Student: The target is an anti-restriction nuclease: MIIDSQSVVQYTIKIDILEELYKFLPNLYYSIVNELVEELHLENNDFLIGTYKDLSKAGYFYVIPAPGKSIDDVLKTIMIYVHDYEIEDYFE

The starting antibody Fv is: VH: EVQLVESGGGLVQPGGSLRLSCAASGFTKPPGQMHWVRQSPGKGLEWVARIGVHSGSTRYADSVKGRFTISADTSKNTAYLQMNSLRAEDTAIYYCSRVSFSYGGALAYWGQGTLVTVSS VL: DIQMTQSPILLSASVGDRVTITCRASQDINNNLAWYQQRTNGSPRLLIYSASSLASGVPSRFSGSRSGTDFTLTISSLQPEDEADYYCQQNYGLTWTFGAGTKVEIK

The predicted pose of the binder on its target:
């Protein structure tokens, strides 16, 4: 999908469990996030996702849905992929 | 006790098909990722495939891409490897393995393996 | 694919010797490297994760280190039960690869 320079909406989202992972295991955080972003792009064509380089933004992502795609549906998709990593079980 | 148990290995002709199973037990939650690794005398250990069980995302080694399919049934805590168009070089012991993210995503759990022999 | 060049292929040493096995990655993989031990007729066993972290239950004579894309497994004082094959493995990319393996024999 190629979007003209008009009608682009960028969201900033925070994934709390990934922010927590960074606090305790930053090397694992970067490995998981790099893989997650790459997988989401390979498997999905209806949004862009990326990270911020600022370290105070660990756990934050920019998300740009394609025209007509709901941010809520995109977030559901992202969280399905996050669940493959079992991060919640690590902290229990 | 945590266990991974492979099954379904055997003798098969070149061009044939075989389906391996990997049953997981003793884990408190279904695994989020499952892997297959094979071992042959000429090549040692070779990573074959993985599946993210929630997303359905799959990855394959180039040597098996298009011939092998990994799948999972979370209700049974079981991963499968469907092997089609088998070749002599696919002869190996096939292990299933599970990552541990507390061990940096390394393969911390291994089954005992199941032997697949592809011979005329 | 990220290639892992492991050396030596065969290592013969005496009990008590310091043993060193190396792997080189074909690109930067950060610390995403694991070492596995496999005894005769056994399944692989995780020894080292994240290049230098010791897995639970692994004797302290095993250690791992990294210098750039060069990784080293060291056994500080070889024991009879350490006779095994050893493999490095990168878990950085979407496809994972192992080194060719090192057979460690007791003289």

Where do they meet?

Tutor: On an acidic, mostly helical surface that includes E35, E39, D84 and the loop residue E86, along with hydrophobic L28, I87 and Y90. The structures are models, so every effect on binding is computed rather than measured. Antibody residues carry HC or LC for heavy or light chain, numbered sequentially along each; unprefixed residues are the target's.

Student: What does HC S57A do?

Tutor: The serine, in CDR-H2, hydrogen-bonds to E39. Predicted affinity increases, and this mutant becomes the parent sequence. Alanine rests against E39 and E43, suggesting that a compact nonpolar contact serves better than the hydroxyl.

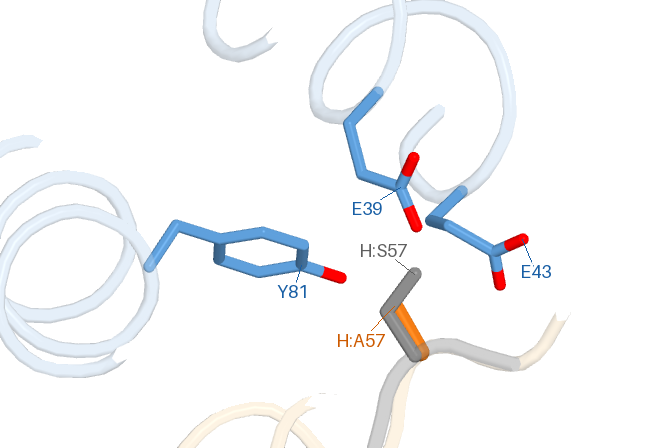
HC S57A, with the old side chain gray, the new one orange, and target E39, E43 and Y81 blue. Only one of the repeated predictions is pictured each time, with dashes for its possible hydrogen bonds; the text goes by what most predictions agree on, which may be fewer bonds.

Student: And HC R98Y, in CDR-H3?

Tutor: The arginine forms a salt bridge with E86. The mutant ranks far worse, probably because neutral tyrosine cannot supply the opposite charge.

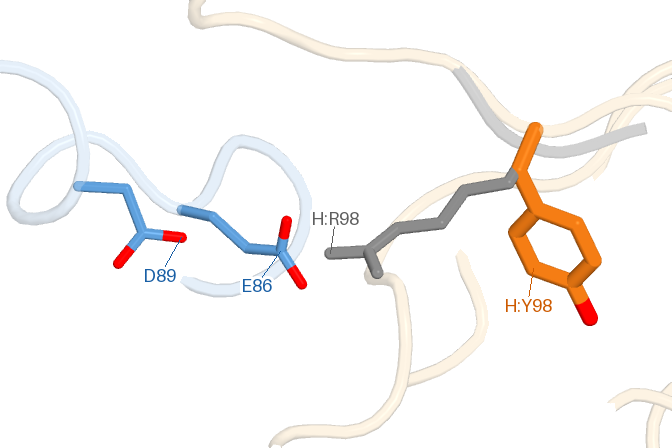
HC R98Y beside target E86 and D89.

Student: What about HC R59S?

Tutor: This CDR-H2 arginine pairs with E39 and E43 and touches L42. Predicted affinity decreases. Serine presumably lacks both the reach and the charge for those glutamates.

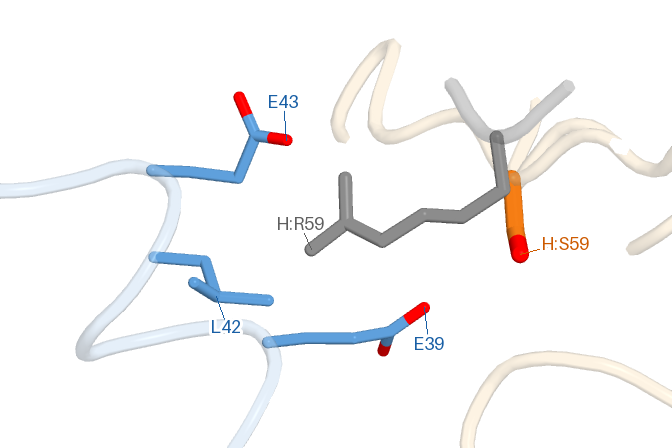
HC R59S with target E39, L42 and E43.

Student: How does HC A57I fare?

Tutor: Alanine lies against E39 and E43, and replacing it is computed to be unfavorable. Branched isoleucine may be too bulky for that space.

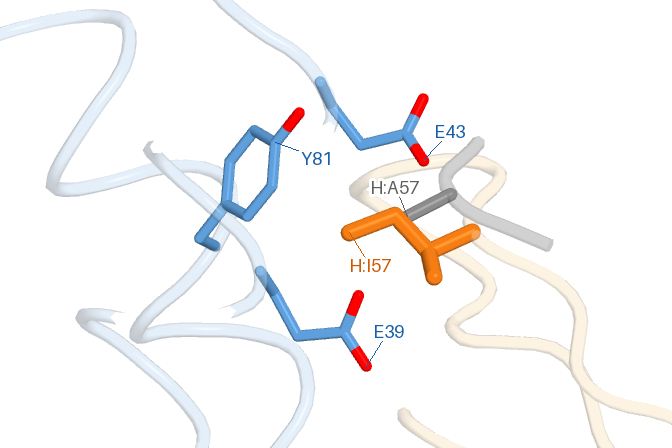
HC A57I near target E39, E43 and Y81.

Student: And HC G32S, in CDR-H1?

Tutor: Glycine makes a backbone hydrogen bond to E86. Predicted affinity decreases sharply. Even a small side chain might crowd this contact or alter the loop's shape.

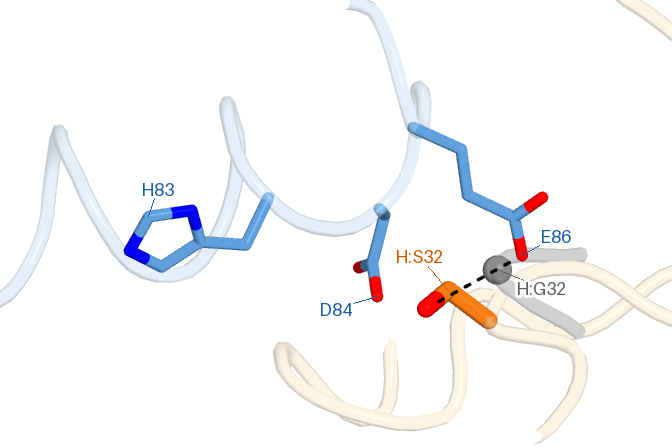
HC G32S with target H83, D84 and E86.

Student: What if HC G32R, HC S55L and HC F101R come together?

Tutor: HC G32 bonds to E86, HC S55 hydrogen-bonds to D84 and touches Y81, and HC F101 meets Y85 and Y90. The combination ranks far worse. No single replacement can be blamed, but adding positive charge is evidently not enough, even on an acidic target.

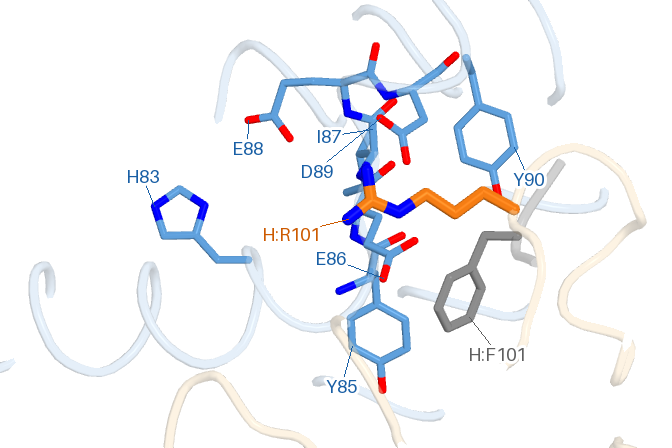
HC F101R, overlaid on the earlier pose, near target Y85, E86 and Y90.

Student: How about HC A57N, HC S102M and HC G104V?

Tutor: HC A57 contacts E39 and E43, HC S102 lies against Y90 with a backbone hydrogen bond, and HC G104 grazes L28. Predicted affinity decreases. Each residue grows, so crowding is plausible, though its location is unclear.

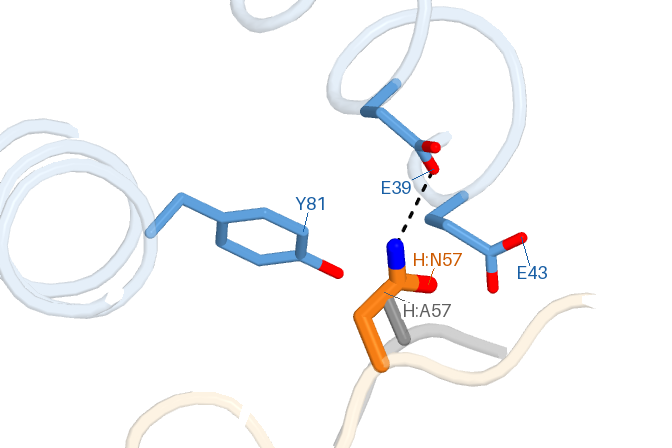
HC A57N beside target E39, E43 and Y81.

Student: And HC F101E with HC S102A?

Tutor: Both original residues contact Y90, and the phenylalanine also touches Y85. The pair is computed to be strongly unfavorable. Putting a carboxylate among aromatic and acidic residues could be costly, although the alanine may contribute.

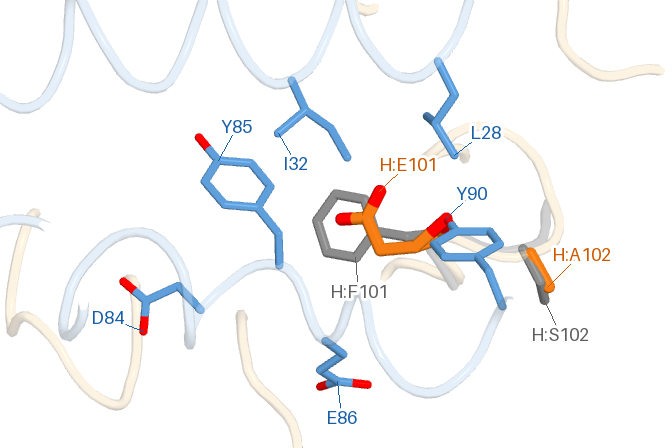
HC F101E and HC S102A with target Y85, E86 and Y90.

Student: What happens with HC G52E?

Tutor: This CDR-H2 glycine just brushes D84. The mutant ranks far worse. Glutamate probably brings both bulk and charge repulsion next to that aspartate.

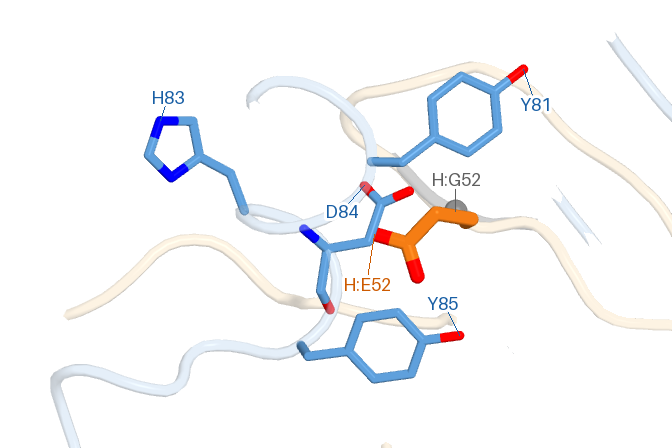
HC G52E, placed on the earlier pose, near target Y81 and D84.

Student: Suppose HC P31L, HC A57S and LC L94Q are combined?

Tutor: HC P31 lightly contacts E86, HC A57 meets E39 and E43, and LC L94 lies along E35 and E38. Predicted affinity decreases. Restoring serine undoes an earlier gain, which may account for some of the loss; the other effects cannot be separated.

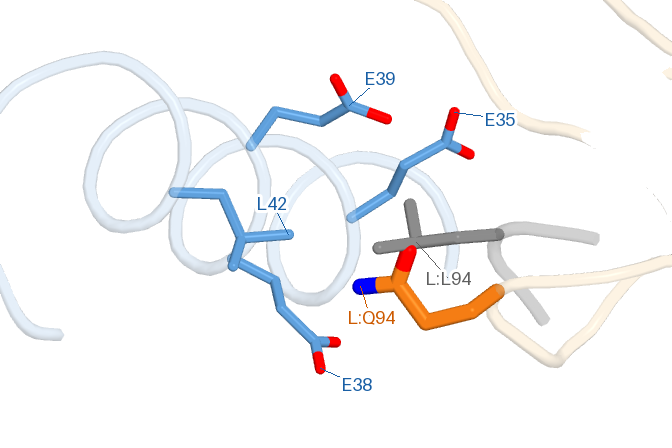
LC L94Q beside target E35 and E38.

Student: What about HC R50W?

Tutor: This CDR-H2 arginine forms salt bridges with E35 and E39. The replacement is computed to be highly unfavorable, likely because a broad, neutral ring cannot pair with them. As with the other losing mutants so far, no reliable pose emerges, so the explanation is tentative.

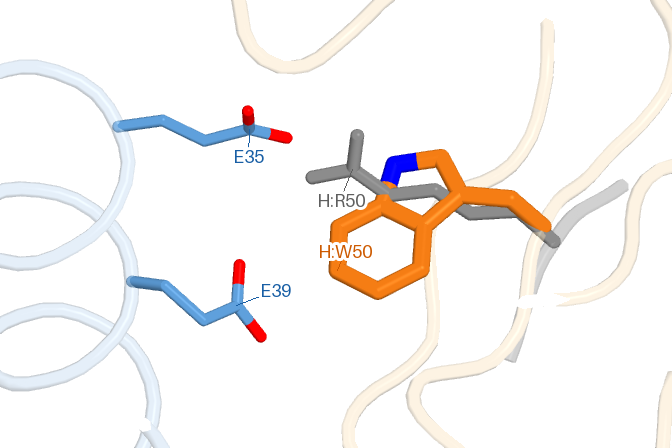
HC R50W with target E35 and E39.

Student: And LC W96K, in CDR-L3?

Tutor: The tryptophan has no persistent target contact. Predicted affinity increases, and the replacement joins HC S57A in the parent sequence. Lysine forms a salt bridge with E35, apparently placing its charge where a partner is within reach.

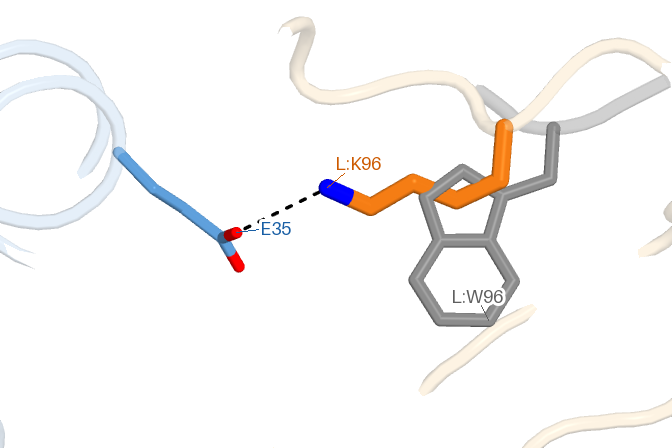
LC W96K beside target E35.

Student: What does HC G105Y do?

Tutor: This CDR-H3 glycine only skims L28. The mutant ranks better and is carried forward. Tyrosine nestles against L28, I32 and Y85 and hydrogen-bonds to the Y85 backbone, while HC F101 trades Y85 for L21, L25 and I87. Covering more hydrophobic surface may explain the gain.

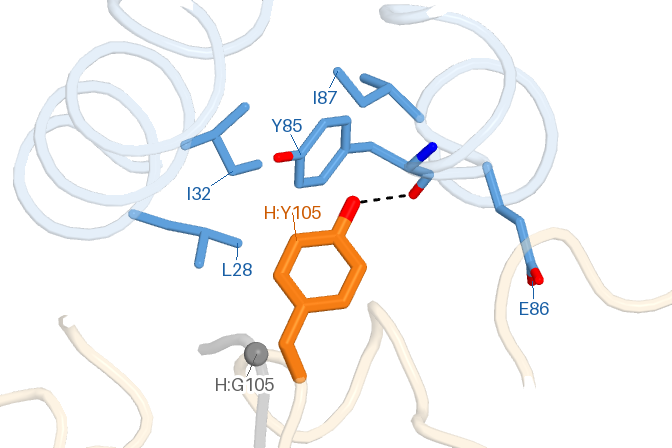
HC G105Y among target L28, I32 and Y85.

Student: How about HC F101V with LC N32L?

Tutor: The phenylalanine touches L21, L25, L28, I87 and Y90; the CDR-L1 asparagine hydrogen-bonds to S31. The pair is computed to be favorable and enters the parent sequence. Valine retains Y90, leucine meets L28 and S31, and LC N30 and LC N31 now reach N27. New light-chain packing may offset the lost ring, but neither replacement is assessed alone.

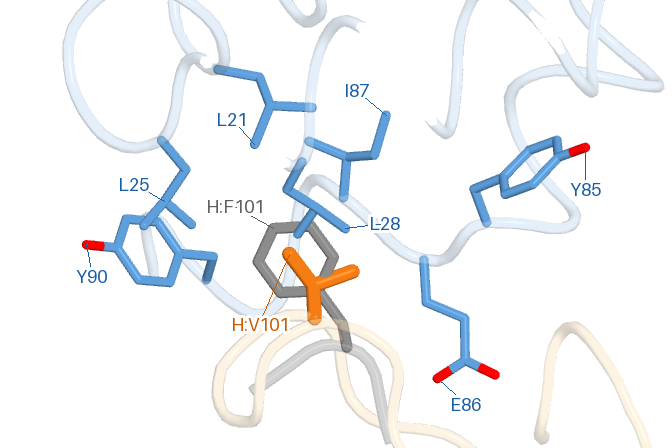
HC F101V with target L28, I87 and Y90.

Student: And HC S100T, HC Y105G and LC N30R together?

Tutor: HC S100 has no stable contact, HC Y105 rests on L28 and Y85, and LC N30 touches N27. Predicted affinity increases, so all three are kept. Arginine hydrogen-bonds to N27 and lies against N27 and Y30, while threonine remains unengaged and glycine merely grazes L28. The arginine's contacts might compensate for losing the once-helpful tyrosine, but the credit belongs to the set.

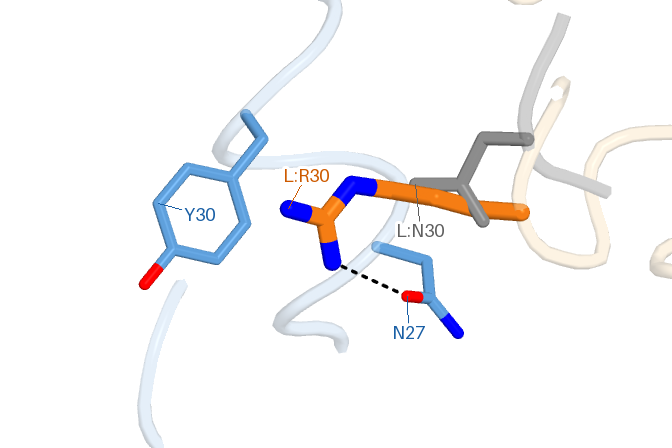
LC N30R beside target N27 and Y30.

Student: What about LC L32W?

Tutor: The leucine now sits against N27 and L28. This mutant ranks far worse. Tryptophan contacts S31 instead, and HC K29 loses a salt bridge with E92, suggesting that the large ring shifts the wider fit.

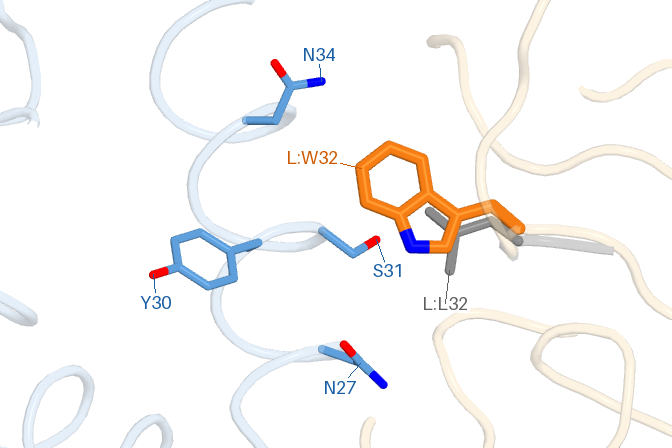
LC L32W near target N27 and S31, with the old binder overlaid on the new pose.

Student: And HC R50K with LC Y92H?

Tutor: The arginine pairs with E35 and E39; the tyrosine touches S31 and makes a backbone hydrogen bond to it. Predicted affinity is essentially unchanged, and the parent sequence stays. Lysine preserves the salt bridges and histidine the backbone bond, which seems sufficient, although some packing and the HC R59 bridge to E39 disappear.

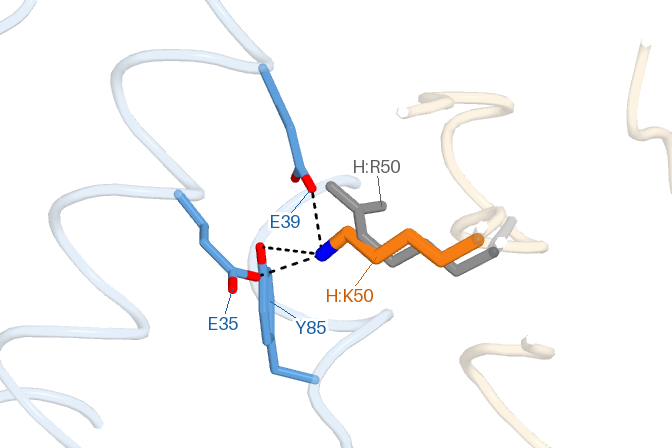
HC R50K with target E35, E39 and Y85.

Student: How does HC G52E fare in this parent sequence?

Tutor: Glycine still makes glancing contact with D84. Predicted affinity again decreases steeply. There is no dependable pose, but crowding and repulsion remain the likely causes.

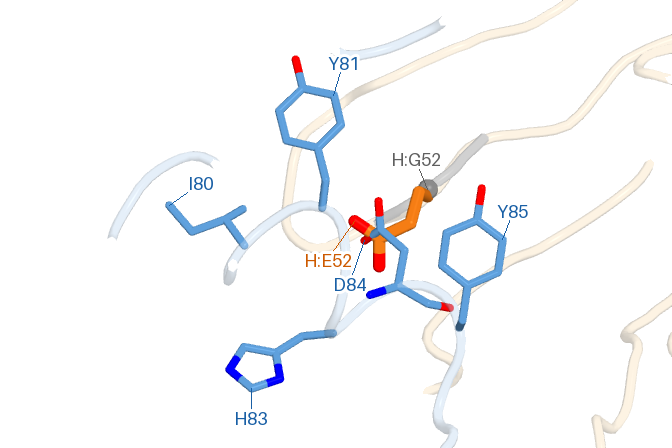
HC G52E, superimposed on the earlier pose, near target Y81, D84 and Y85.

Student: Which design ranks best overall?

Tutor: The one carrying HC S57A, HC S100T, HC F101V, LC N30R, LC N32L and LC W96K. It ranks far better than the start, and its interface is confidently modeled.

Its sequence is: VH: EVQLVESGGGLVQPGGSLRLSCAASGFTKPPGQMHWVRQSPGKGLEWVARIGVHSGATRYADSVKGRFTISADTSKNTAYLQMNSLRAEDTAIYYCSRVTVSYGGALAYWGQGTLVTVSS VL: DIQMTQSPILLSASVGDRVTITCRASQDIRNLLAWYQQRTNGSPRLLIYSASSLASGVPSRFSGSRSGTDFTLTISSLQPEDEADYYCQQNYGLTKTFGAGTKVEIK

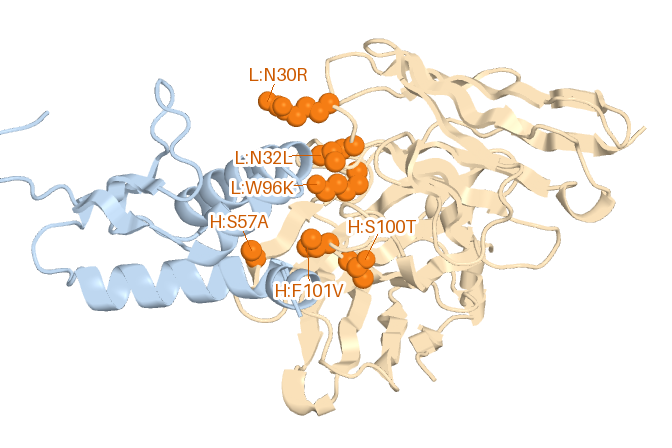
The final complex, with the target pale blue, the binder pale orange and side chains that differ from the start as orange spheres.

Student: So what does this target want from a binder?

Tutor: The predictions favor positive side chains placed directly against its carboxylates: HC R98 at E86, HC R59 at E39, LC K96 at E35, and arginine or perhaps lysine at HC 50 for E35 and E39. They favor glycine at HC 32 and HC 52 and alanine at HC 57, with HC V53 through HC S55 keeping their backbone hydrogen bonds to D84. The best combination also sets moderately sized hydrophobic residues, HC V101 and LC L32, against L28, and LC R30 along N27 and Y30. The predictions argue against neutralizing the salt-bridging arginines, placing glutamate beside D84, or adding bulk at HC 32, HC 57 or LC 32.